# Tuning a minibinder against a bacterial DUF1858 protein

The target is a bacterial DUF1858 domain-containing protein.

Target sequence: MRPAPCRRGRSCYPMAEKKISGDMVINEVIRQYPWTLPIFHRYEVDSCCGGANTIAFAASMQGLDLDLILAELESAAAGEE

Starting binder: PVEELLKKFDKDAIENLRLFAKHSGSIEEAREIAYANAIHFLRKQGEPESLAEDLADLIIEEILAQ

Co-folded model of the target and the binder:
């Protein structure tokens, strides 16, 4: 099957599934992508004290930009090493 | 004693730190994160933050004892 067609004004990369979404639990994300831990630490969204929450919920509680956090997490999850 | 606090400490957080240290190869970075986690935990428990270093050391020992 060919890669998905480009959408107007968007990247021509295939519409790959997102690795991390805001409805995922923080602890679950860290277990799948351990290198995301420093990102959560930077935003003070620790697994010790709120890791059972979803990323979206934690971001909302701290008044953080969910899209910004997800972008950083996606970059780290891609194995930036 | 900090050992009892370690038992109350979120085991998921310890596991996450262990995975991170294994992936990154940097136990020093893991310890820094463990220290920050310990501070937040001690604040929630109402314990002195002076215990954070001892608690972080125990967390790192737990990770290394695998």
């Amino acid at each position: 099957m060919r890669p998905a067609p480009c959408r107007r004004g968007r990247s021509c990369y295939p519409m790959a599934e997102k690795k991390i979404s805001g409805d995922m639990v923080i602890n679950e994300v860290i277990r799948q992508y351990p290198w995301t831990l420093p990102i959560f630490h930077r935003y003070e969204v620790d697994s010790c004290c709120g890791g059972a929450n979803t990323i979206a919920f934690a971001a909302s509680m701290q008044g953080l930009d969910l899209d910004l956090i997800l972008a950083e997490l996606e970059s780290a999850a891609a194995g930036e090493e | 004693p900090v050992e009892e606090l370690l038992k109350k400490f979120d085991k998921d957080a310890i596991e996450n730190l262990r995975l991170f240290a294994k992936h990154s190869g940097s136990i020093e970075e893991a310890r820094e994160i463990a220290y920050a986690n310990a501070i937040h935990f001690l604040r929630k428990q109402g314990e002195p933050e002076s215990l954070a270093e001892d608690l972080a050391d125990l967390i790192i020992e737990e990770i290394l004892a695998q």

All structures and effects on binding here are a computer model's predictions, not measurements.

## 1. His23Ala/His40Arg

The binder's His23, in helix 2, rests on target Trp35, while His40, in helix 3, hydrogen-bonds to target Asp46 and touches Cys49. With both replaced, does the binder hold on more or less tightly?

More tightly, the model suggests, so this variant becomes the parent, the design that later substitutions build on. Ala23 settles against target Pro34. Arg40 keeps Cys49, reaches Glu44 and forms a salt bridge with Asp46. A long, positive side chain plausibly suits this acidic loop, though either substitution could contribute.

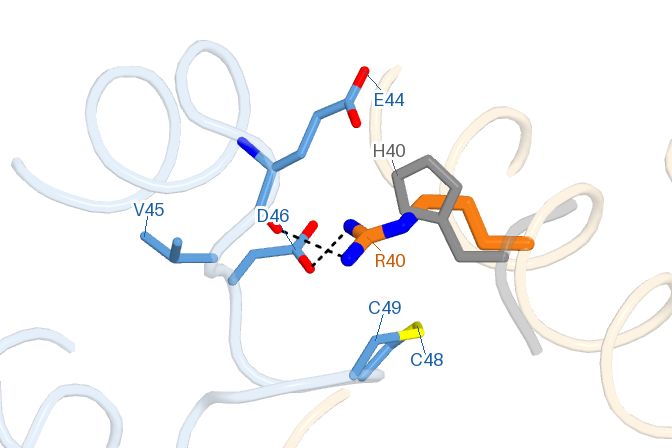
His40Arg near target Glu44, Asp46 and Cys49, with the old side chain gray, the new one orange and target residues blue. Throughout, dashed lines are the polar contacts of just the one model drawn; the description keeps to bonds found in a majority of the models.

## 2. Leu19Phe/Phe20Thr

In binder helix 2, Leu19 lies against target Arg31 and Pro34, and Phe20 covers Pro34, Trp35, Leu37 and Pro38. What verdict describes the predicted effect of replacing both?

Collapse. No reliable pose emerges, and the parent stays. Threonine probably cannot cover the hydrophobic patch as the ring did, and Phe19 may crowd its neighbors.

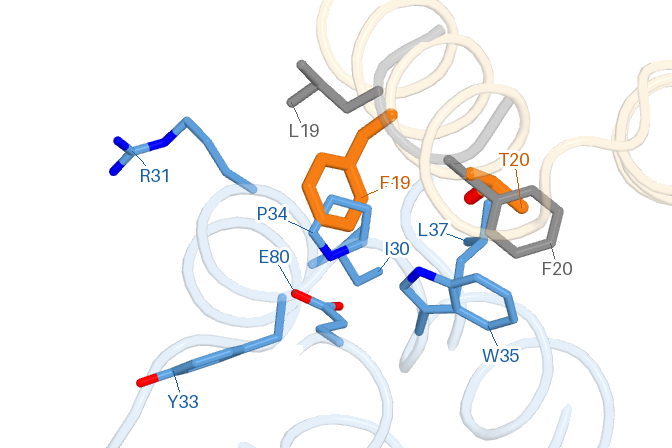
Leu19Phe/Phe20Thr laid onto the parent's pose, near target Arg31, Pro34, Trp35 and Leu37.

## 3. Glu4Arg/Asp10Ser/Asn37Gln

The binder's Glu4 has no steady target contact, Asp10 grazes target Ser47 and Cys48, and Asn37 leans on Cys48. Should we worry that these substitutions will wreck binding?

No, predicted binding improves, and all three are kept. Gln37 still touches Cys48 and also packs against and hydrogen-bonds to target Asp46, perhaps thanks to its extra length. Arg4 makes no steady contact and Ser10 only brushes Ser47, but shedding negative charge might also help near an acidic loop.

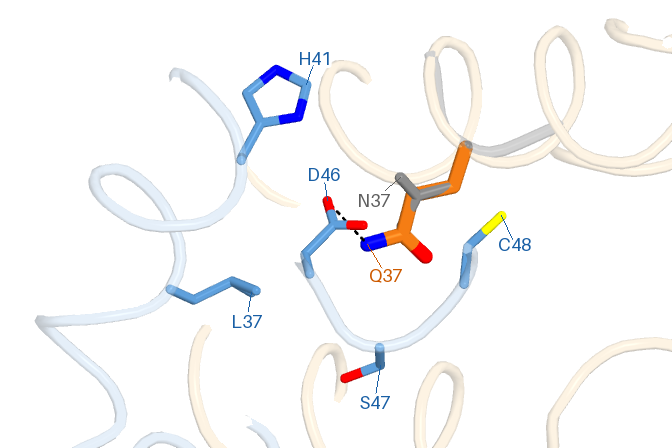
Asn37Gln beside target Asp46, Ser47 and Cys48.

## 4. Glu3Arg/Tyr35Arg/Ala36Gly

Neither Glu3 nor Tyr35 of the binder steadily touches the target, and Ala36 only skims target His41. Does this trio tighten or loosen the grip?

It tightens it, by prediction, giving a new parent. The substituted residues gain no contacts, but others shift: binder Phe9 and Ala13 meet target Cys48, Arg40 hydrogen-bonds to His41, and Phe20 leaves Pro34. Glycine may let helix 3 settle differently, though its role isn't isolated.

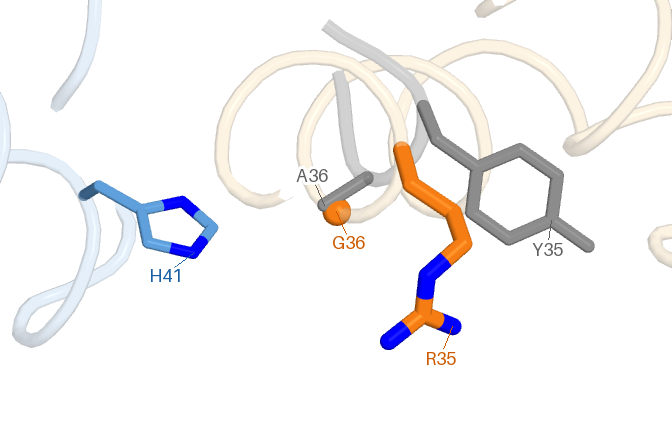
Tyr35Arg and Ala36Gly, with target His41.

## 5. Phe9Leu/Leu19Met/Arg40His

Binder Phe9, in a loop, touches target Cys48, and Leu19 touches Arg31 and Pro34. Arg40 engages target His41, Glu44 and Asp46. What is the expected effect on binding?

Decline, so the parent stands. Leu9 and Met19 keep the same partners, but His40 merely rests against Asp46. Shorter and mostly uncharged, it loses the salt bridge and the hydrogen bond to His41, which is the likeliest explanation.

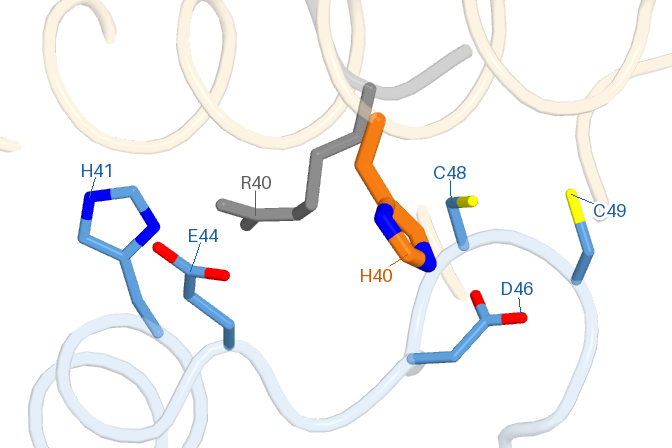
Arg40His near target His41, Glu44 and Asp46.

## 6. Ala13Asn/Ile33Leu/Arg40Val

Binder Ala13 sits against target Ser47 and Cys48, Ile33 against Leu37, Pro38 and His41, and Arg40 bridges to Asp46. Is there reason to fear for binding?

Yes, it is predicted to weaken, and the variant is dropped. Leu33 keeps its partners, but Asn13 only grazes Asp46 and Val40 has no salt bridge. Binder Phe9, Asn16 and Gln37 also lose contacts with the target's loop. Lost charge at 40 and added bulk at 13 could both loosen this edge.

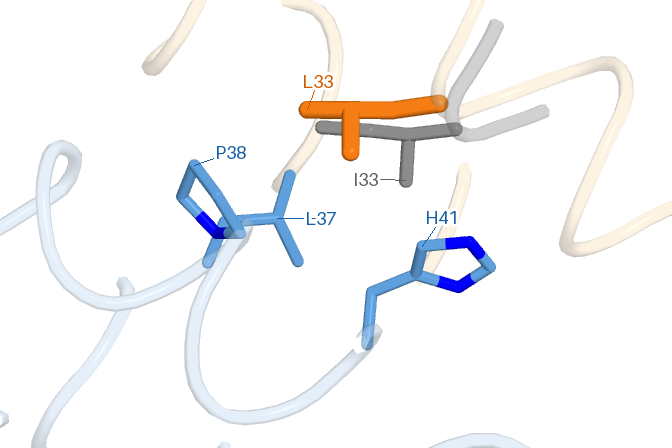
Ile33Leu against target Leu37, Pro38 and His41.

## 7. Val2Met/Lys44Arg

Val2 in binder helix 1 and Lys44 in helix 3 both lack steady target contacts. Is binding stronger or weaker after the swaps?

Stronger, the prediction says, and both carry forward. Met2 still has no steady partner, while Arg44 now lies against target Cys49, although Ala13 slips off Cys48. Arginine's broad, flat tip may extend the interface where lysine did not.

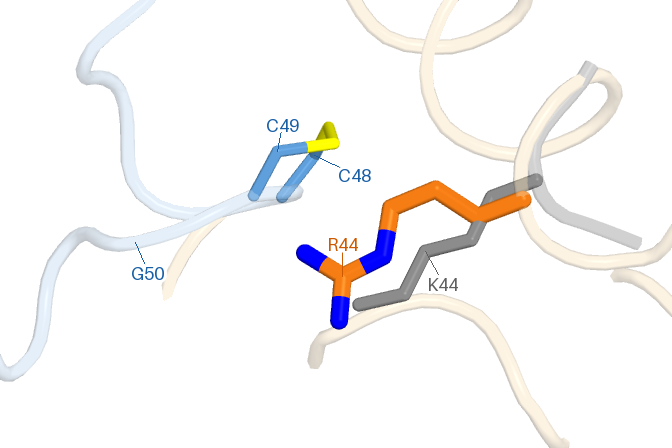
Lys44Arg near target Cys48, Cys49 and Gly50.

## 8. Leu6His/Glu53Asp/Ala65Ser

Binder Leu6, in helix 1, and Glu53 and Ala65, in helix 4, make no lasting contact with the target. Which verdict sums up the modelled effect?

Setback. The parent is retained. The new residues don't engage the target either, and Ala13 even regains target Cys48, so contacts don't explain the result. All three replacements favor helices less than the originals, which might unsettle the binder's fold.

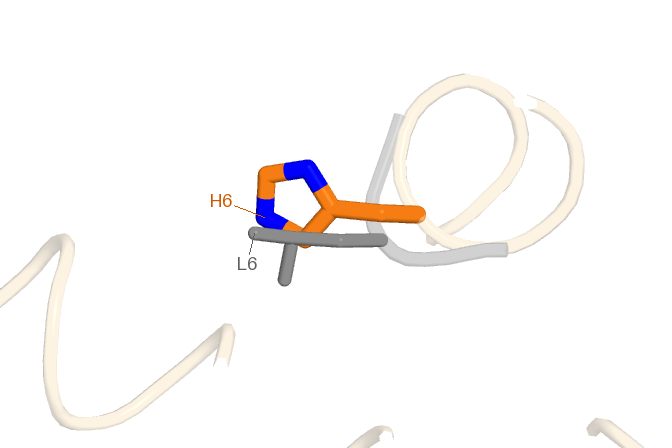
Leu6His, with no target residue close enough to draw.

## 9. Pro1Ser

The binder's first residue has no steady contact with the target. Could replacing it do harm?

Apparently not: predicted binding improves, and Ser1 joins the parent. Serine makes no steady contact either, so the interface offers no explanation. It might give helix 1 a more favorable start.

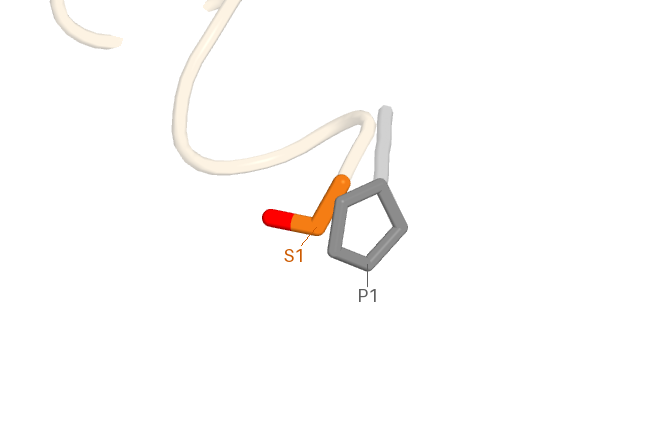
Pro1Ser, with no target residue near enough to show.

## 10. Asp12Leu/Ala23Met/Phe41Arg

Binder Asp12 hydrogen-bonds to target Asn27, Ala23 touches Pro34, and Phe41 brushes Cys48 and Cys49. Does this variant bind more or less avidly?

Far less avidly, the model suggests, finding no convincing pose, so the parent stays. Leucine cannot make the side-chain hydrogen bond, methionine may be too long for its spot, and Phe41 may help support the fold. These possibilities can't be separated here.

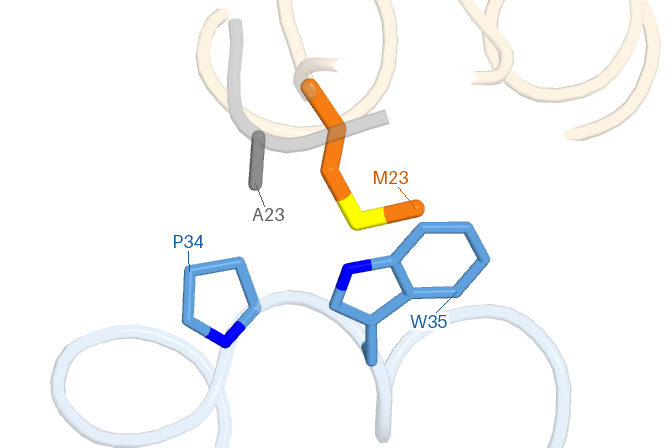
Ala23Met laid onto the parent's pose, beside target Pro34 and Trp35.

## 11. Phe9His/Gly36Arg/Phe41Trp

Binder Phe9 rests on target Cys48, Gly36 skims His41, and Phe41 lightly touches Cys48 and Cys49. A verdict on the computed result?

Plunge. The complex can't be modelled with confidence, and nothing is kept. Arginine and tryptophan may add more bulk than helix 3 can accommodate, while histidine offers Cys48 a more polar partner.

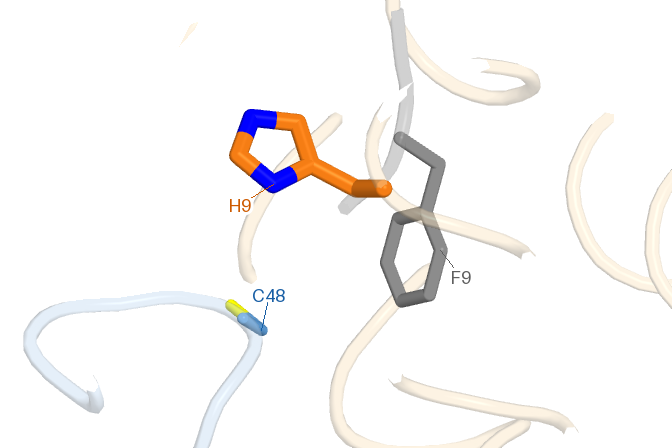
Phe9His laid onto the parent's pose, next to target Cys48.

## 12. Ala23Val/Ile33Leu/Arg40Asn

Binder Ala23 meets target Pro34, Ile33 meets Leu37, Pro38 and His41, and Arg40 pairs with Asp46. Should these substitutions make us nervous?

Yes, predicted binding falls sharply, and the parent remains. Val23 and Leu33 keep their partners, but Asn40 only grazes target Glu44. Binder Ala13 and Asn16 lose Ser47, and new contacts, including a salt bridge from Asp12 to target Arg31, don't compensate. Losing Arg40 is again a suspect, though Leu33 also appeared in trial 6.

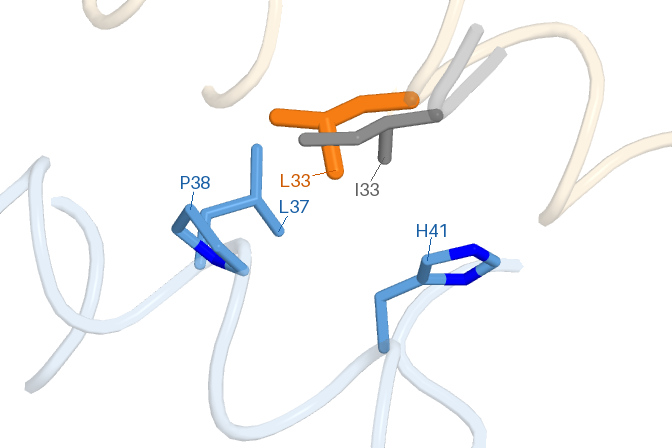
Ile33Leu beside target Leu37, Pro38 and His41.

## 13. Ile33Val/Phe41Leu

Binder Ile33 spans target Leu37, Pro38 and His41, while Phe41 just reaches Cys48 and Cys49. With smaller hydrophobic residues, is the hold firmer or looser?

Much looser, by prediction, so neither is adopted. Val33 loses Pro38, and Leu41 brushes only Cys48. The binder's helix 2 contacts also rearrange, with Asp12 losing target Asn27 and both Ala13 and Asn16 losing Ser47. The smaller side chains may leave gaps that shift the binder.

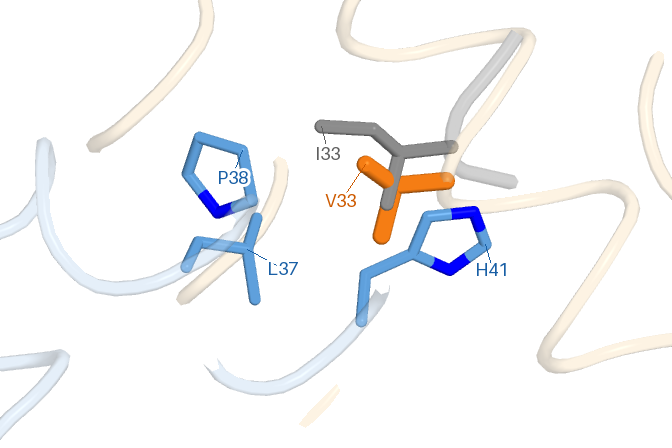
Ile33Val facing target Leu37, Pro38 and His41.

## 14. Leu17Tyr

Leu17, in binder helix 2, nestles against target Leu37. How would one word describe tyrosine's predicted effect?

Slump. The drop is large, and leucine stays. Tyr17 still touches Leu37, but binder Asn16 loses its hydrogen bond to target Ser47, Gln37 leaves Cys48, and Arg44 leaves Cys49. This lone substitution is responsible, probably because the larger ring pushes the binder away from the loop.

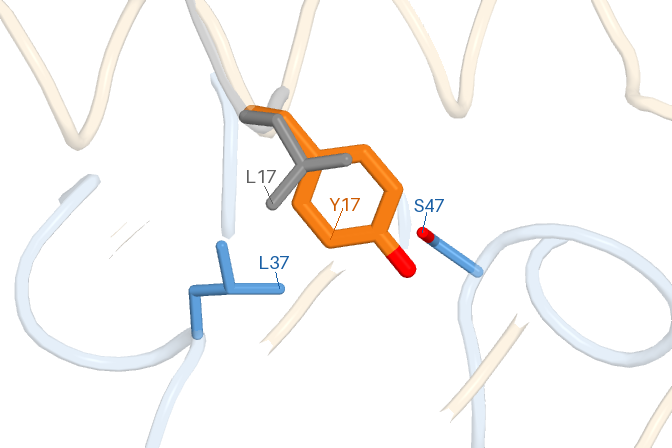
Leu17Tyr near target Leu37 and Ser47.

## 15. Leu17Met/Ser24Asp/Arg44Gln

Binder Leu17 contacts target Leu37, Ser24 contacts Trp35, and Arg44 contacts Cys49. Might changing all three spoil binding?

Yes, it is predicted to worsen greatly, with no trustworthy pose, and the parent is unchanged. Position 17 may need leucine's shape, aspartate puts a charge beside an aromatic ring, and glutamine may fall short of Cys49. Any of these could matter.

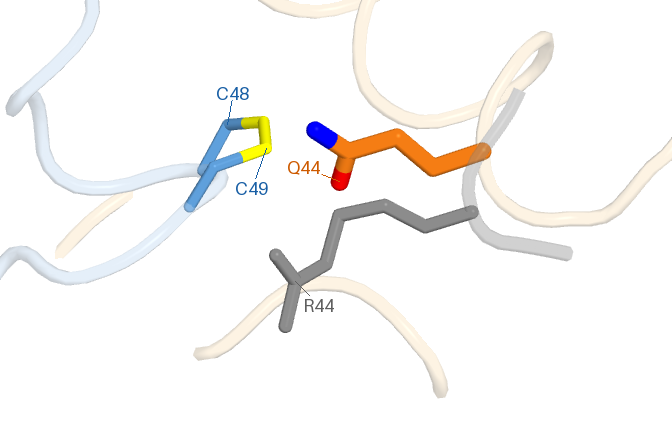
Arg44Gln laid onto the parent's pose, near target Cys48 and Cys49.

## 16. Leu19Tyr/Ile33Ser

Binder Leu19 lies on target Arg31 and Pro34, and Ile33 on Leu37, Pro38 and His41. Does binding rise or fall with these more polar replacements?

It falls steeply in the prediction, which yields no dependable pose, so the variant is set aside. Serine likely leaves the hydrophobic patch uncovered, and tyrosine may fit poorly at 19, as phenylalanine may have earlier.

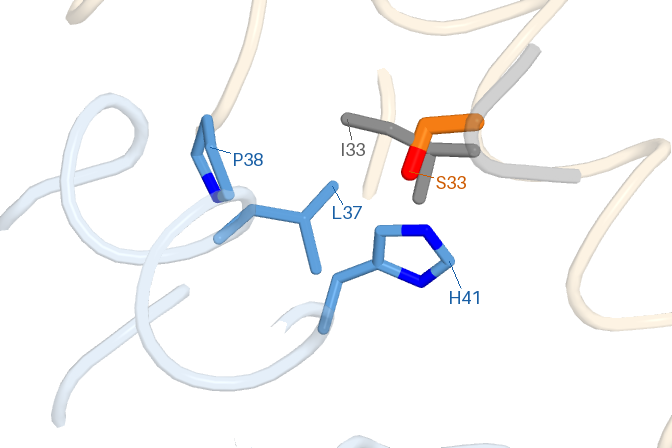
Leu19Tyr/Ile33Ser laid onto the parent's pose, showing position 33 by target Leu37, Pro38 and His41.

## What this target wants

The best design comes from trial 9, with a confidently modelled interface and predicted binding far better than the start.

Final binder: SMRRLLKKFSKDAIENLRLFAKASGSIEEAREIARGQAIRFLRRQGEPESLAEDLADLIIEEILAQ

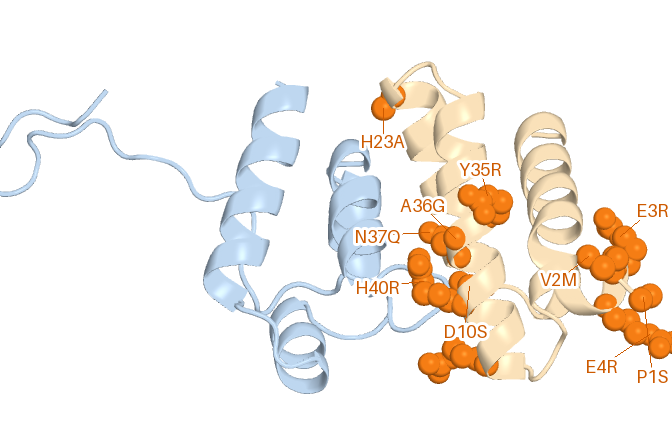
The final complex, target pale blue and binder pale orange, with side chains that differ from the start as orange spheres.

The predictions favor close-fitting hydrophobic residues on the target's helical patch from Pro34 to Pro38: binder Leu17, Leu19, Phe20 and Ile33, with small Ala23 and Ser24 at the edge. Binder Asp12 and Asn16 supply hydrogen bonds to target Asn27, and Asn16 also reaches Ser47.

Along the target's loop from Glu44 to Cys49, they favor long polar side chains from helix 3: Arg40 for a salt bridge with Asp46, Gln37 for a hydrogen bond to it, and Arg44 against Cys49. Binder Phe9 and Ala13 rest on Cys48 and Ser47, and the best design keeps tiny Gly36 and aromatic Phe41 nearby.

The clearest thing to avoid is tyrosine at binder position 17. Every variant that replaced Leu19, Ile33, Arg40 or Phe41 also lost predicted binding, though always alongside other substitutions. Even positions away from the interface deserve care, since changes there moved the predictions in both directions.